# Tuning a minibinder against a CO dehydrogenase flavoprotein C-terminal domain-containing protein

The target was a CO dehydrogenase flavoprotein C-terminal domain-containing protein from Streptomycetaceae.

Target sequence: MDQDAVMRAKVLLLGANRRVVRGPRGLSAYRVLTGVNPEVYGSKLVKVLVEAGRSPRVAELPQARVALLEEAVAVARGLSPANPYRARMLALAVAALDEEQGASETS

Starting binder sequence: MLLVARIAAAAGARARALLSILNRVENRRARRRVREAERGRERDVDEEDEEPEWVRSVKRLFIAFYRIYRYARRILSFLRSILGA

This is the structural model for those sequences.
């Protein structure tokens, strides 16, 4: 992982306070940081990915929504069983993906 | 030219050192969260961790040196572009 990209992502998150940073900026930063420290950042990445699937940017793009939600599930599955957020984040991501795919089946 | 390069190198080195400190703090916090979960403490993903004042100071310094480093690199890149033309 590029050390400069890691520093840039950290500055973005620290400048935005301790809260979860949502939207494209947060998503970009959490992807970088989850790559080097998934146990610290992966749960936030899952949360932001699920929320990105509800974004107007992908409102007309079901393939993009599914891709974001599949990424969220993969990140959550990759978390250590000892990670205190794993179960809730996995349940969140799976429920969102099932909802997206179930809507297709009922149409 | 030489002064800007020395500023970039110094600021970059300081930013990297502070990043190393912050990474160690983050890892200790992650281990603490595991222990708290084992004792039944339920936490939200965005719940604030307790943070000593020195950690807040390290964060502020890291941001400051990273910004100095970035600006110095931009100036250096521009100067090299002019002198290389």
């Amino acid at each position: 992982m590029d050390q400069d990209a890691v520093m840039r992502a950290k500055v973005l998150l620290l400048g935005a306070n301790r809260r979860v940073v949502r939207g494209p900026r947060g998503l970009s930063a959490y992807r970088v940081l989850t790559g080097v420290n998934p146990e610290v950042y992966g749960s936030k990445l899952v949360k932001v990915l699920v929320e990105a699937g509800r974004s107007p940017r992908v409102a007309e793009l079901p393939q993009a929504r599914v891709a974001l939600l599949e990424e969220a599930v993969a990140v959550a599955r990759g978390l250590s069983p000892a990670n205190p957020y794993r179960a809730r984040m996995l349940a969140l991501a799976v429920a969102a993906l099932d909802e997206e795919q179930g809507a297709s089946e009922t149409s | 030219m030489l002064l800007v390069a020395r500023i970039a190198a110094a600021a970059g080195a300081r930013a990297r050192a502070l990043l190393s400190i912050l990474n160690r703090v983050e890892n200790r916090r992650a281990r603490r969260r595991v222990r708290e979960a084992e004792r039944g403490r339920e936490r939200d993903v965005d719940e604030e961790d307790e943070e000593p004042e020195w950690v807040r100071s390290v964060k502020r310094l890291f941001i400051a040196f990273y910004r100095i480093y970035r600006y110095a690199r931009r100036i250096l890149s521009f100067l090299r572009s002019i002198l290389g033309a």

All structures and binding outcomes here were predicted by a computer model, not measured.

## 1. N27Y+V45H

The binder's Asn27, on helix 1, hydrogen-bonded to target Asn37, while its loop residue Val45 rested against target Ser43, Lys44, Tyr85 and Met89. With N27Y+V45H, the binder's predicted hold on the target loosened, and the starting design remained the parent sequence.

Tyr27 only grazed target Val40, and His45 hydrogen-bonded to target Ser43. Binder Glu26 also lost its links to target Lys10 and Tyr41. Either larger side chain may have fitted poorly.

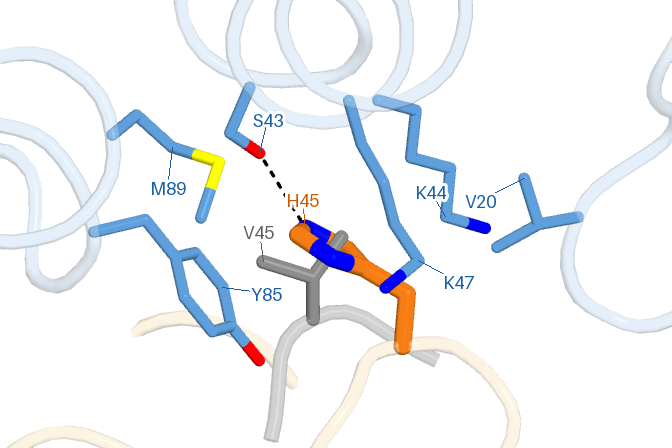
V45H, with the old side chain in gray, the new one in orange, and target Val20, Ser43, Lys44, Lys47, Tyr85 and Met89 in blue. These views use one predicted model apiece and draw its polar contacts as dashes; only those that persist from model to model count as bonds in the text.

## 2. R16T+R73M

Binder Arg16 lay against target Met7, and binder Arg73, on helix 2, formed a salt bridge with target Asp4. The computed call on R16T+R73M was weaker binding, so the pair was dropped.

The short Thr16 scarcely reached Met7, and the uncharged Met73 found no lasting partner. Either loss could explain the decline, which came despite a new hydrogen bond from binder Tyr66 to target Asp4.

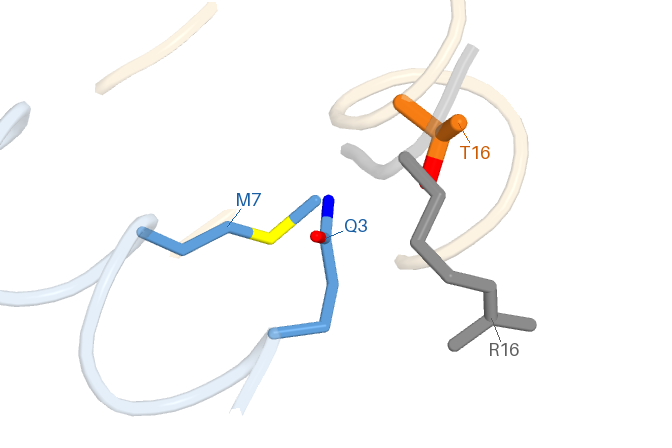
R16T beside target Gln3 and Met7.

## 3. A37F+F62Y

Binder Ala37, on helix 1, touched target Pro84, and binder Phe62, on helix 2, sat against target Met7, Lys10, Val11 and Leu14. The model suggested that A37F+F62Y left affinity about where it was, and the parent sequence stayed.

Both new rings kept those neighbors, with Tyr62 hydrogen-bonding to the backbone of Met7. Binder Glu26 again lost its polar contacts, so that loss was apparently either minor or offset.

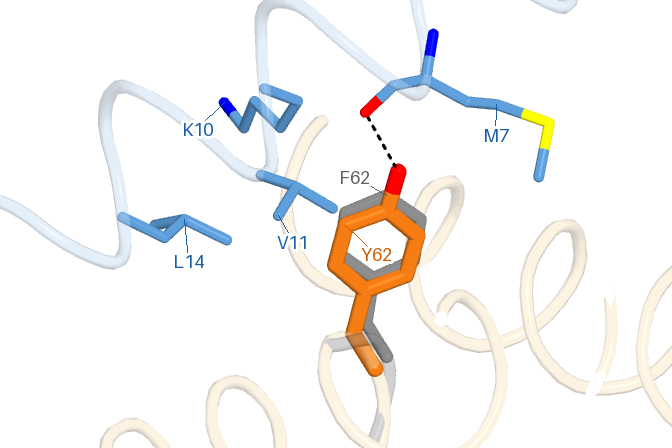
F62Y among target Met7, Lys10, Val11 and Leu14.

## 4. E42P+I75L

Glu42 in the binder's loop formed a salt bridge with target Arg88, whereas Ile75 on its second helix had no consistent target contact. After E42P+I75L, predicted affinity was about the same, and neither mutation was kept.

Neither new residue engaged the target, but binder Asp44 took over the bridge to Arg88. A nearby acid probably made Glu42 dispensable.

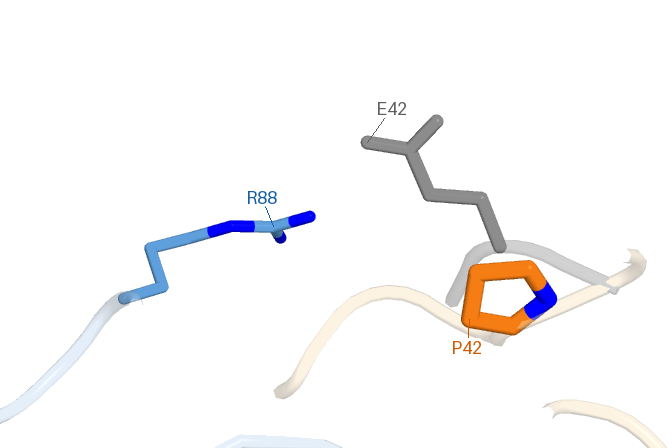
E42P near target Arg88.

## 5. N23T+N27T

On the binder's first helix, Asn23 and Asn27 hydrogen-bonded to target Lys10 and Asn37, respectively. With N23T+N27T, the modelled grip was essentially unchanged, and the parent sequence was retained.

Both threonines merely brushed Asn37, while binder Glu48 gained a salt bridge to target Arg19. The lost hydrogen bonds may have been worth little, as is common where water can take their place.

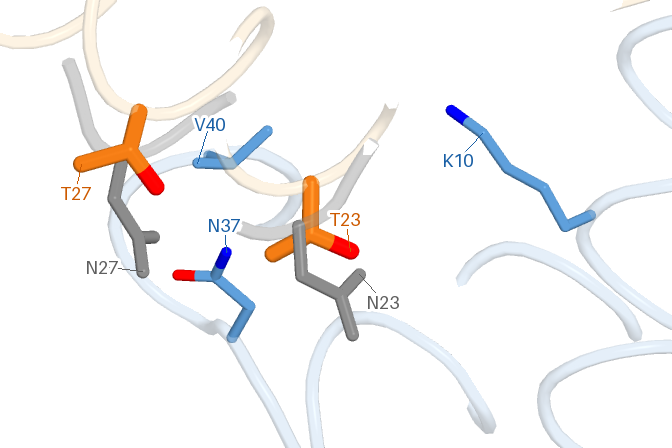
N23T+N27T with target Lys10, Asn37 and Val40.

## 6. Y66W+Y69K

On helix 2, binder Tyr66 nestled against target Met7, Arg8 and Val11, and binder Tyr69 lightly touched target Asp4 and Met7. For Y66W+Y69K, the predicted verdict was far worse binding, and the variant was discarded.

Trp66 kept Met7 and Val11 but lost Arg8, and Lys69 made no stable contact. Binder Glu26 and Phe62 both disengaged from target Lys10. The bulkier indole may have shifted the binder, although the new lysine could also be responsible.

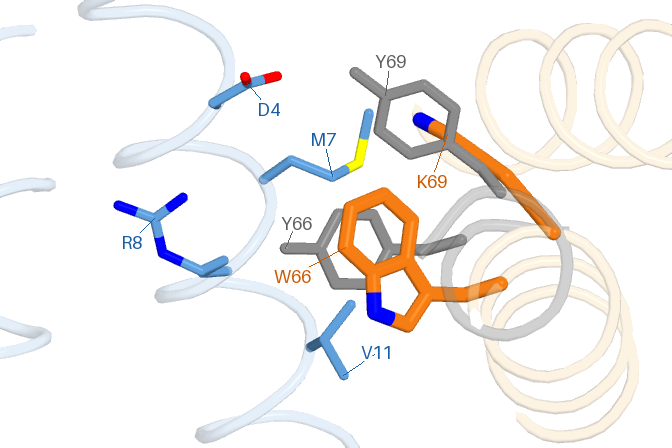
Y66W+Y69K facing target Asp4, Met7, Arg8 and Val11.

## 7. A15Y+Y66R

Binder Ala15, on helix 1, just reached target Met7, a residue that binder Tyr66 also covered. The model suggested that A15Y+Y66R left affinity far lower than before, so the parent sequence stood.

The binder could not be placed reliably, leaving no new contacts to interpret. Plausibly, arginine brought repulsion near target Arg8 while removing aromatic packing, or Tyr15 crowded the interface.

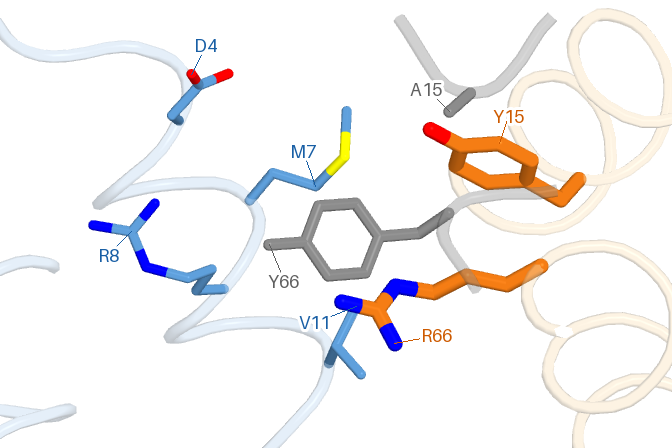
A15Y+Y66R with target Asp4, Met7, Arg8 and Val11.

## 8. E48W+I63L

The binder's loop residue Glu48 had no persistent target partner, while its Ile63, on helix 2, leaned on target Val11 and Leu14. After E48W+I63L, computed affinity was much lower, and both mutations were left behind.

Trp48 lay against target Arg19, and Leu63 touched the same residues as isoleucine had. These contacts did not explain the drop.

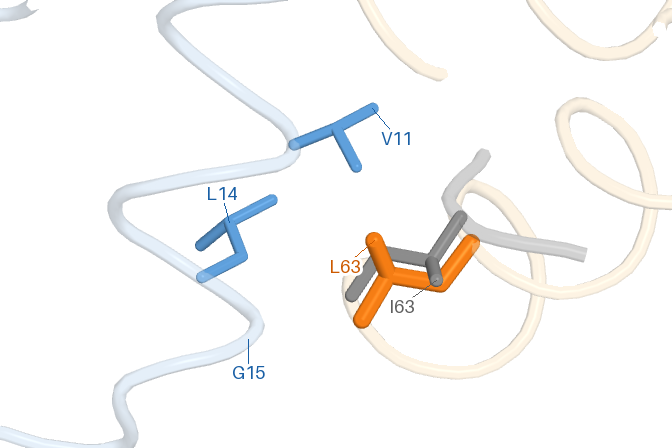
I63L beside target Val11, Leu14 and Gly15.

## 9. Y66Q+Y69T

This variant replaced binder Tyr66, seated on target Met7, Arg8 and Val11, and binder Tyr69, at the fringe of target Asp4 and Met7. With Y66Q+Y69T, the predicted hold loosened sharply, and the pair was rejected.

The model found no trustworthy arrangement for the complex. Smaller polar side chains probably could not cover the nonpolar surface as the rings had, though the two mutations were not tested separately.

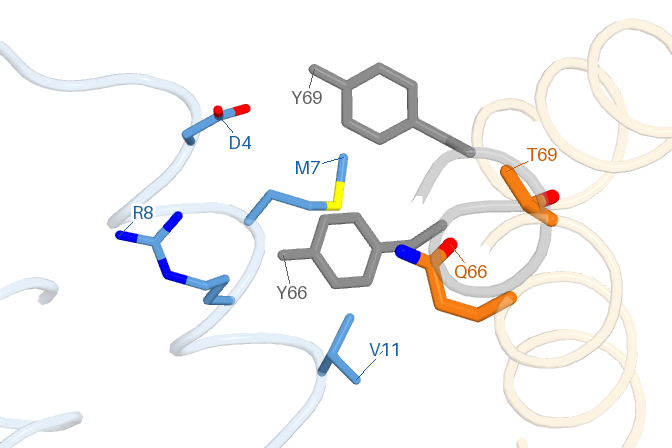
Y66Q+Y69T with target Asp4, Met7, Arg8 and Val11.

## 10. A37E+F62M

Binder Ala37 met target Pro84, and binder Phe62 spanned target Met7, Lys10, Val11 and Leu14. The model's call on A37E+F62M was much weaker binding, and the parent sequence carried on.

Glu37 still touched Pro84, but Met62 only skimmed Lys10, Val11 and Leu14. Since the variant with Tyr62 had been tolerated, losing the broad aromatic face seemed the likelier cause, although the added charge at position 37 could have contributed.

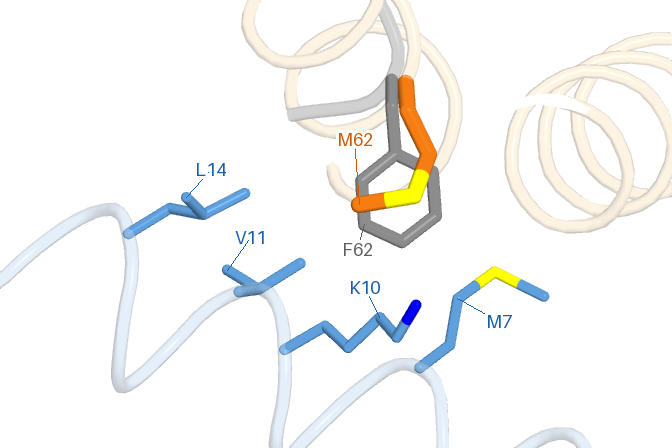
F62M among target Met7, Lys10, Val11 and Leu14.

## 11. A30Y+V45I

Binder Ala30, on helix 1, hardly reached target Val40, while binder Val45 contacted target Ser43, Lys44, Tyr85 and Met89. The model suggested that A30Y+V45I left affinity higher than before, and this variant became the parent sequence.

Tyr30 stretched across target Glu39, Val40 and Asn83, and Ile45 exchanged Met89 for target Lys47. Binder Arg33 switched from packing against target Tyr85 to hydrogen-bonding with it. The added bulk probably filled space that had been left open.

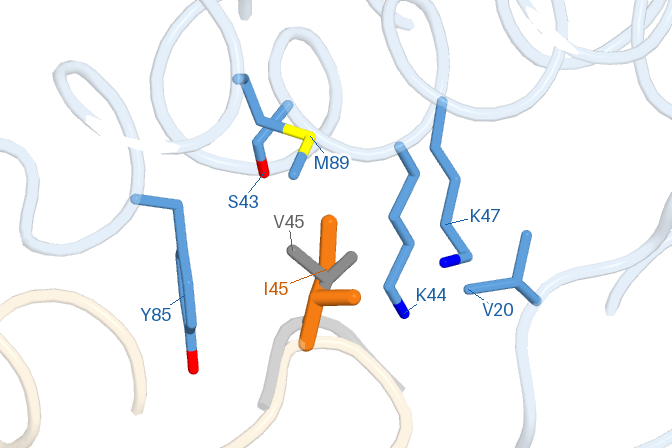
V45I with target Val20, Ser43, Lys44, Lys47, Tyr85 and Met89.

## 12. I45V+A64M

Binder Ile45 lay against target Ser43, Lys44, Lys47 and Tyr85, while binder Ala64, on helix 2, had no regular target contact. After I45V+A64M, expected affinity was about the same, so the parent sequence kept Ile45 and Ala64.

Val45 gave up Lys47, and Met64 did not engage the target. Unless methionine compensated indirectly, this reversal pointed to Tyr30 as the main source of the preceding gain.

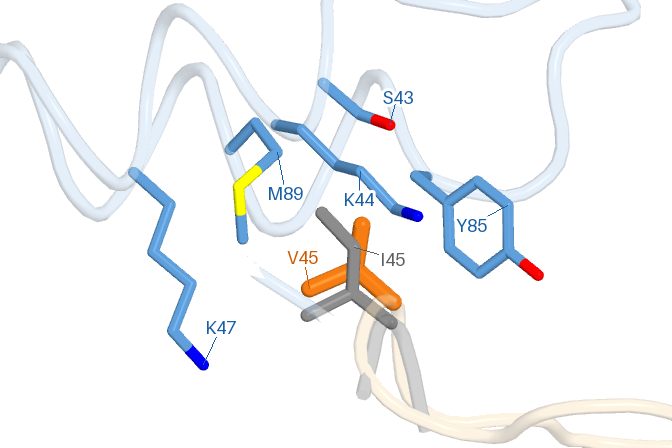
I45V near target Ser43, Lys44, Lys47, Tyr85 and Met89.

## 13. L19F+E26D

On helix 1, binder Leu19 touched target Lys10, and binder Glu26 formed a salt bridge with that lysine and a hydrogen bond with target Tyr41. With L19F+E26D, the predicted hold tightened, and both mutations joined the parent sequence.

Phe19 covered target Val6 and Met7 as well as Lys10, while Asp26 preserved both polar links. Binder Tyr66 replaced Tyr69 in hydrogen-bonding to target Asp4. Broader packing and a shorter, less flexible acid could each have helped, but no variant separated them.

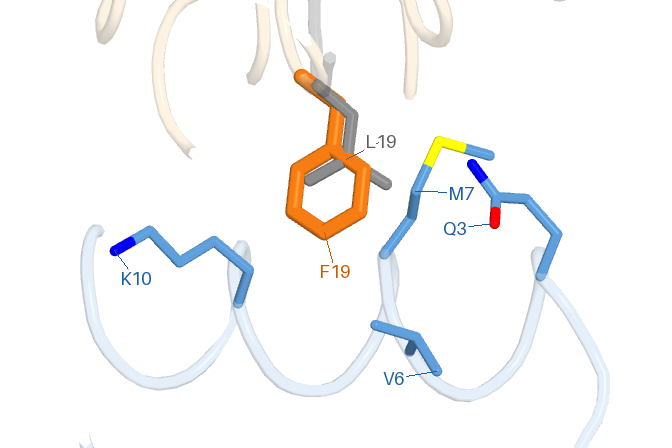
L19F beside target Gln3, Val6, Met7 and Lys10.

## 14. F19R+L22F

Binder Phe19 rested on target Val6, Met7 and Lys10, and its helix neighbor Leu22 made glancing contact with target Leu14. For F19R+L22F, the computed verdict was far worse binding, and neither mutation was adopted.

Arg19 traded that packing for a hydrogen bond to target Gln3, while Phe22 settled on Lys10 and Leu14. A positive charge likely suited this greasy, lysine-bordered patch poorly, though crowding by Phe22 remained possible.

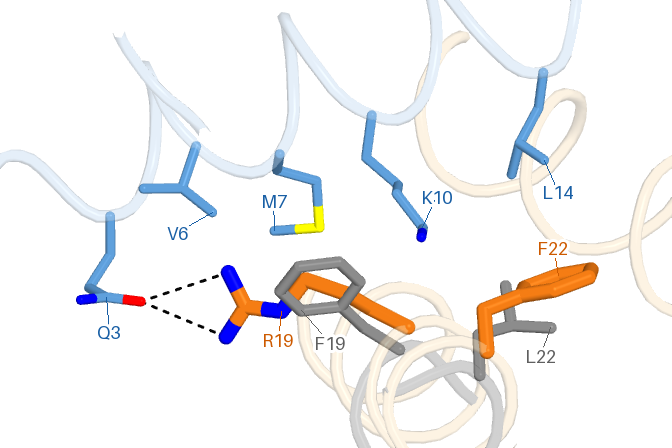
F19R+L22F with target Gln3, Val6, Met7, Lys10 and Leu14.

## 15. V34T+D49S

Binder Val34, on helix 1, touched target Ala82, and Asp49 in the binder's loop had no settled target partner. The model suggested that V34T+D49S left affinity roughly where it was, and the parent sequence did not change.

Thr34 kept the Ala82 contact, probably because threonine resembles valine in shape, and Ser49 stayed unengaged. A hydrogen bond from binder Tyr30 to target Glu39 disappeared without evident cost.

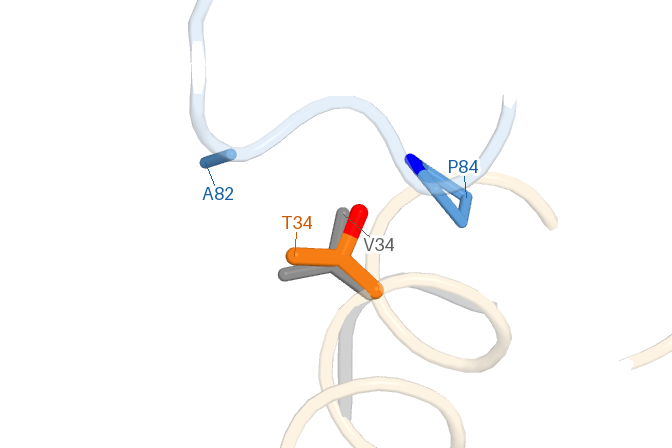
V34T beside target Ala82 and Pro84.

## 16. F19W+Y66F

Binder Phe19 covered target Val6, Met7 and Lys10. Binder Tyr66 sat on target Met7, Arg8 and Val11 and hydrogen-bonded to the side chain and backbone of target Asp4. After F19W+Y66F, predicted affinity was much the same, and the variant was not carried forward.

Trp19 kept the old contacts and reached target Leu33. Phe66 lost the hydrogen bonds but retained the packing, suggesting that the ring mattered more than the hydroxyl, unless Trp19 masked a loss.

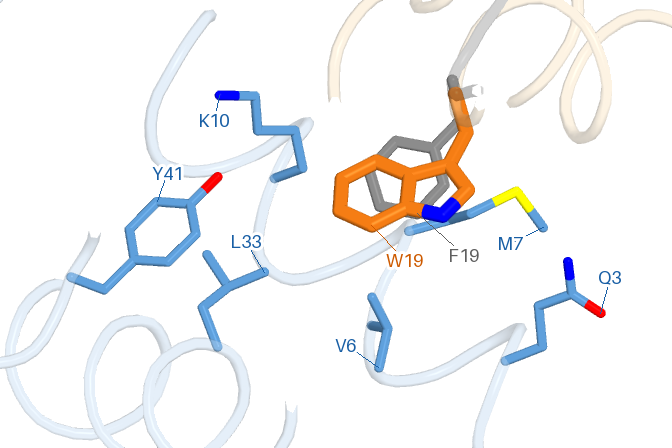
F19W among target Gln3, Val6, Met7, Lys10, Leu33 and Tyr41.

## 17. D26W+I45E

Binder Asp26 paired with target Lys10 and Tyr41, while binder Ile45 pressed against target Ser43, Lys44, Lys47 and Tyr85. The predicted call on D26W+I45E was weaker binding, so it was set aside.

Trp26 replaced the polar links with packing against target Lys10 and Leu14. Glu45 hydrogen-bonded to Ser43 but formed no salt bridge with the nearby lysines. Removing a paired charge, introducing an unpaired one, or both may have been costly.

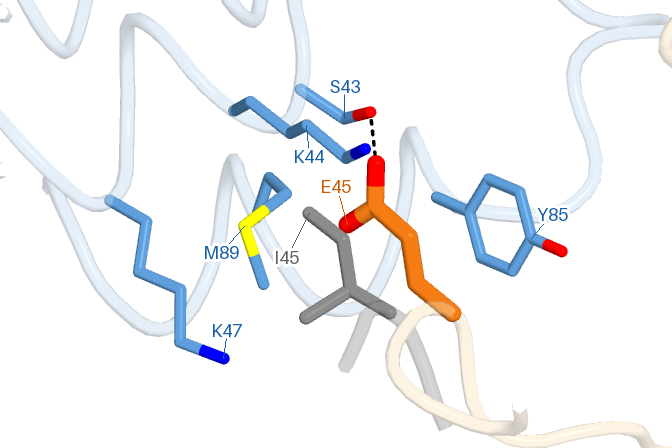
I45E near target Ser43, Lys44, Lys47, Tyr85 and Met89.

## The final design

The best design was variant 13, which carried L19F+E26D+A30Y+V45I relative to the start. It was predicted to bind far better than the starting design, with a confidently modelled interface.

Final binder sequence: MLLVARIAAAAGARARALFSILNRVDNRRYRRRVREAERGRERDIDEEDEEPEWVRSVKRLFIAFYRIYRYARRILSFLRSILGA

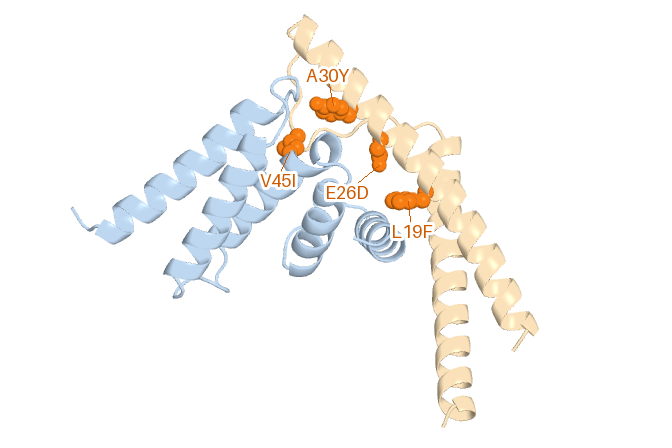
The final complex, with the target in pale blue, the binder in pale orange and the side chains changed from the start as orange spheres.

## What this target wants from a binder

The predictions favored aromatic side chains against the target helix bearing Val6, Met7, Lys10, Val11 and Leu14. Binder position 19 accepted Phe or Trp, and positions 62 and 66 accepted Phe or Tyr, with Ile63 alongside. An acid at binder position 26 complemented target Lys10 and Tyr41.

Elsewhere, they favored binder Tyr30 reaching toward target Glu39 and Asn83, and a branched nonpolar Val or Ile at binder position 45, against target Ser43, Lys44 and Tyr85. Several polar contacts, including those of binder Asn23 and Glu42, appeared replaceable.

Because mutations came in pairs, the warnings are inferences. The predictions argued most strongly against Arg at binder position 19, Met at 62, and Arg, Gln or the bulkier Trp at 66, as well as the unexplained E48W+I63L. Variants with His or Glu at 45, or lacking both Arg16 and Arg73, also fared worse. Overall, the model favored keeping well-fitted rings on the target's nonpolar surface and extending the packing where a small side chain fell short.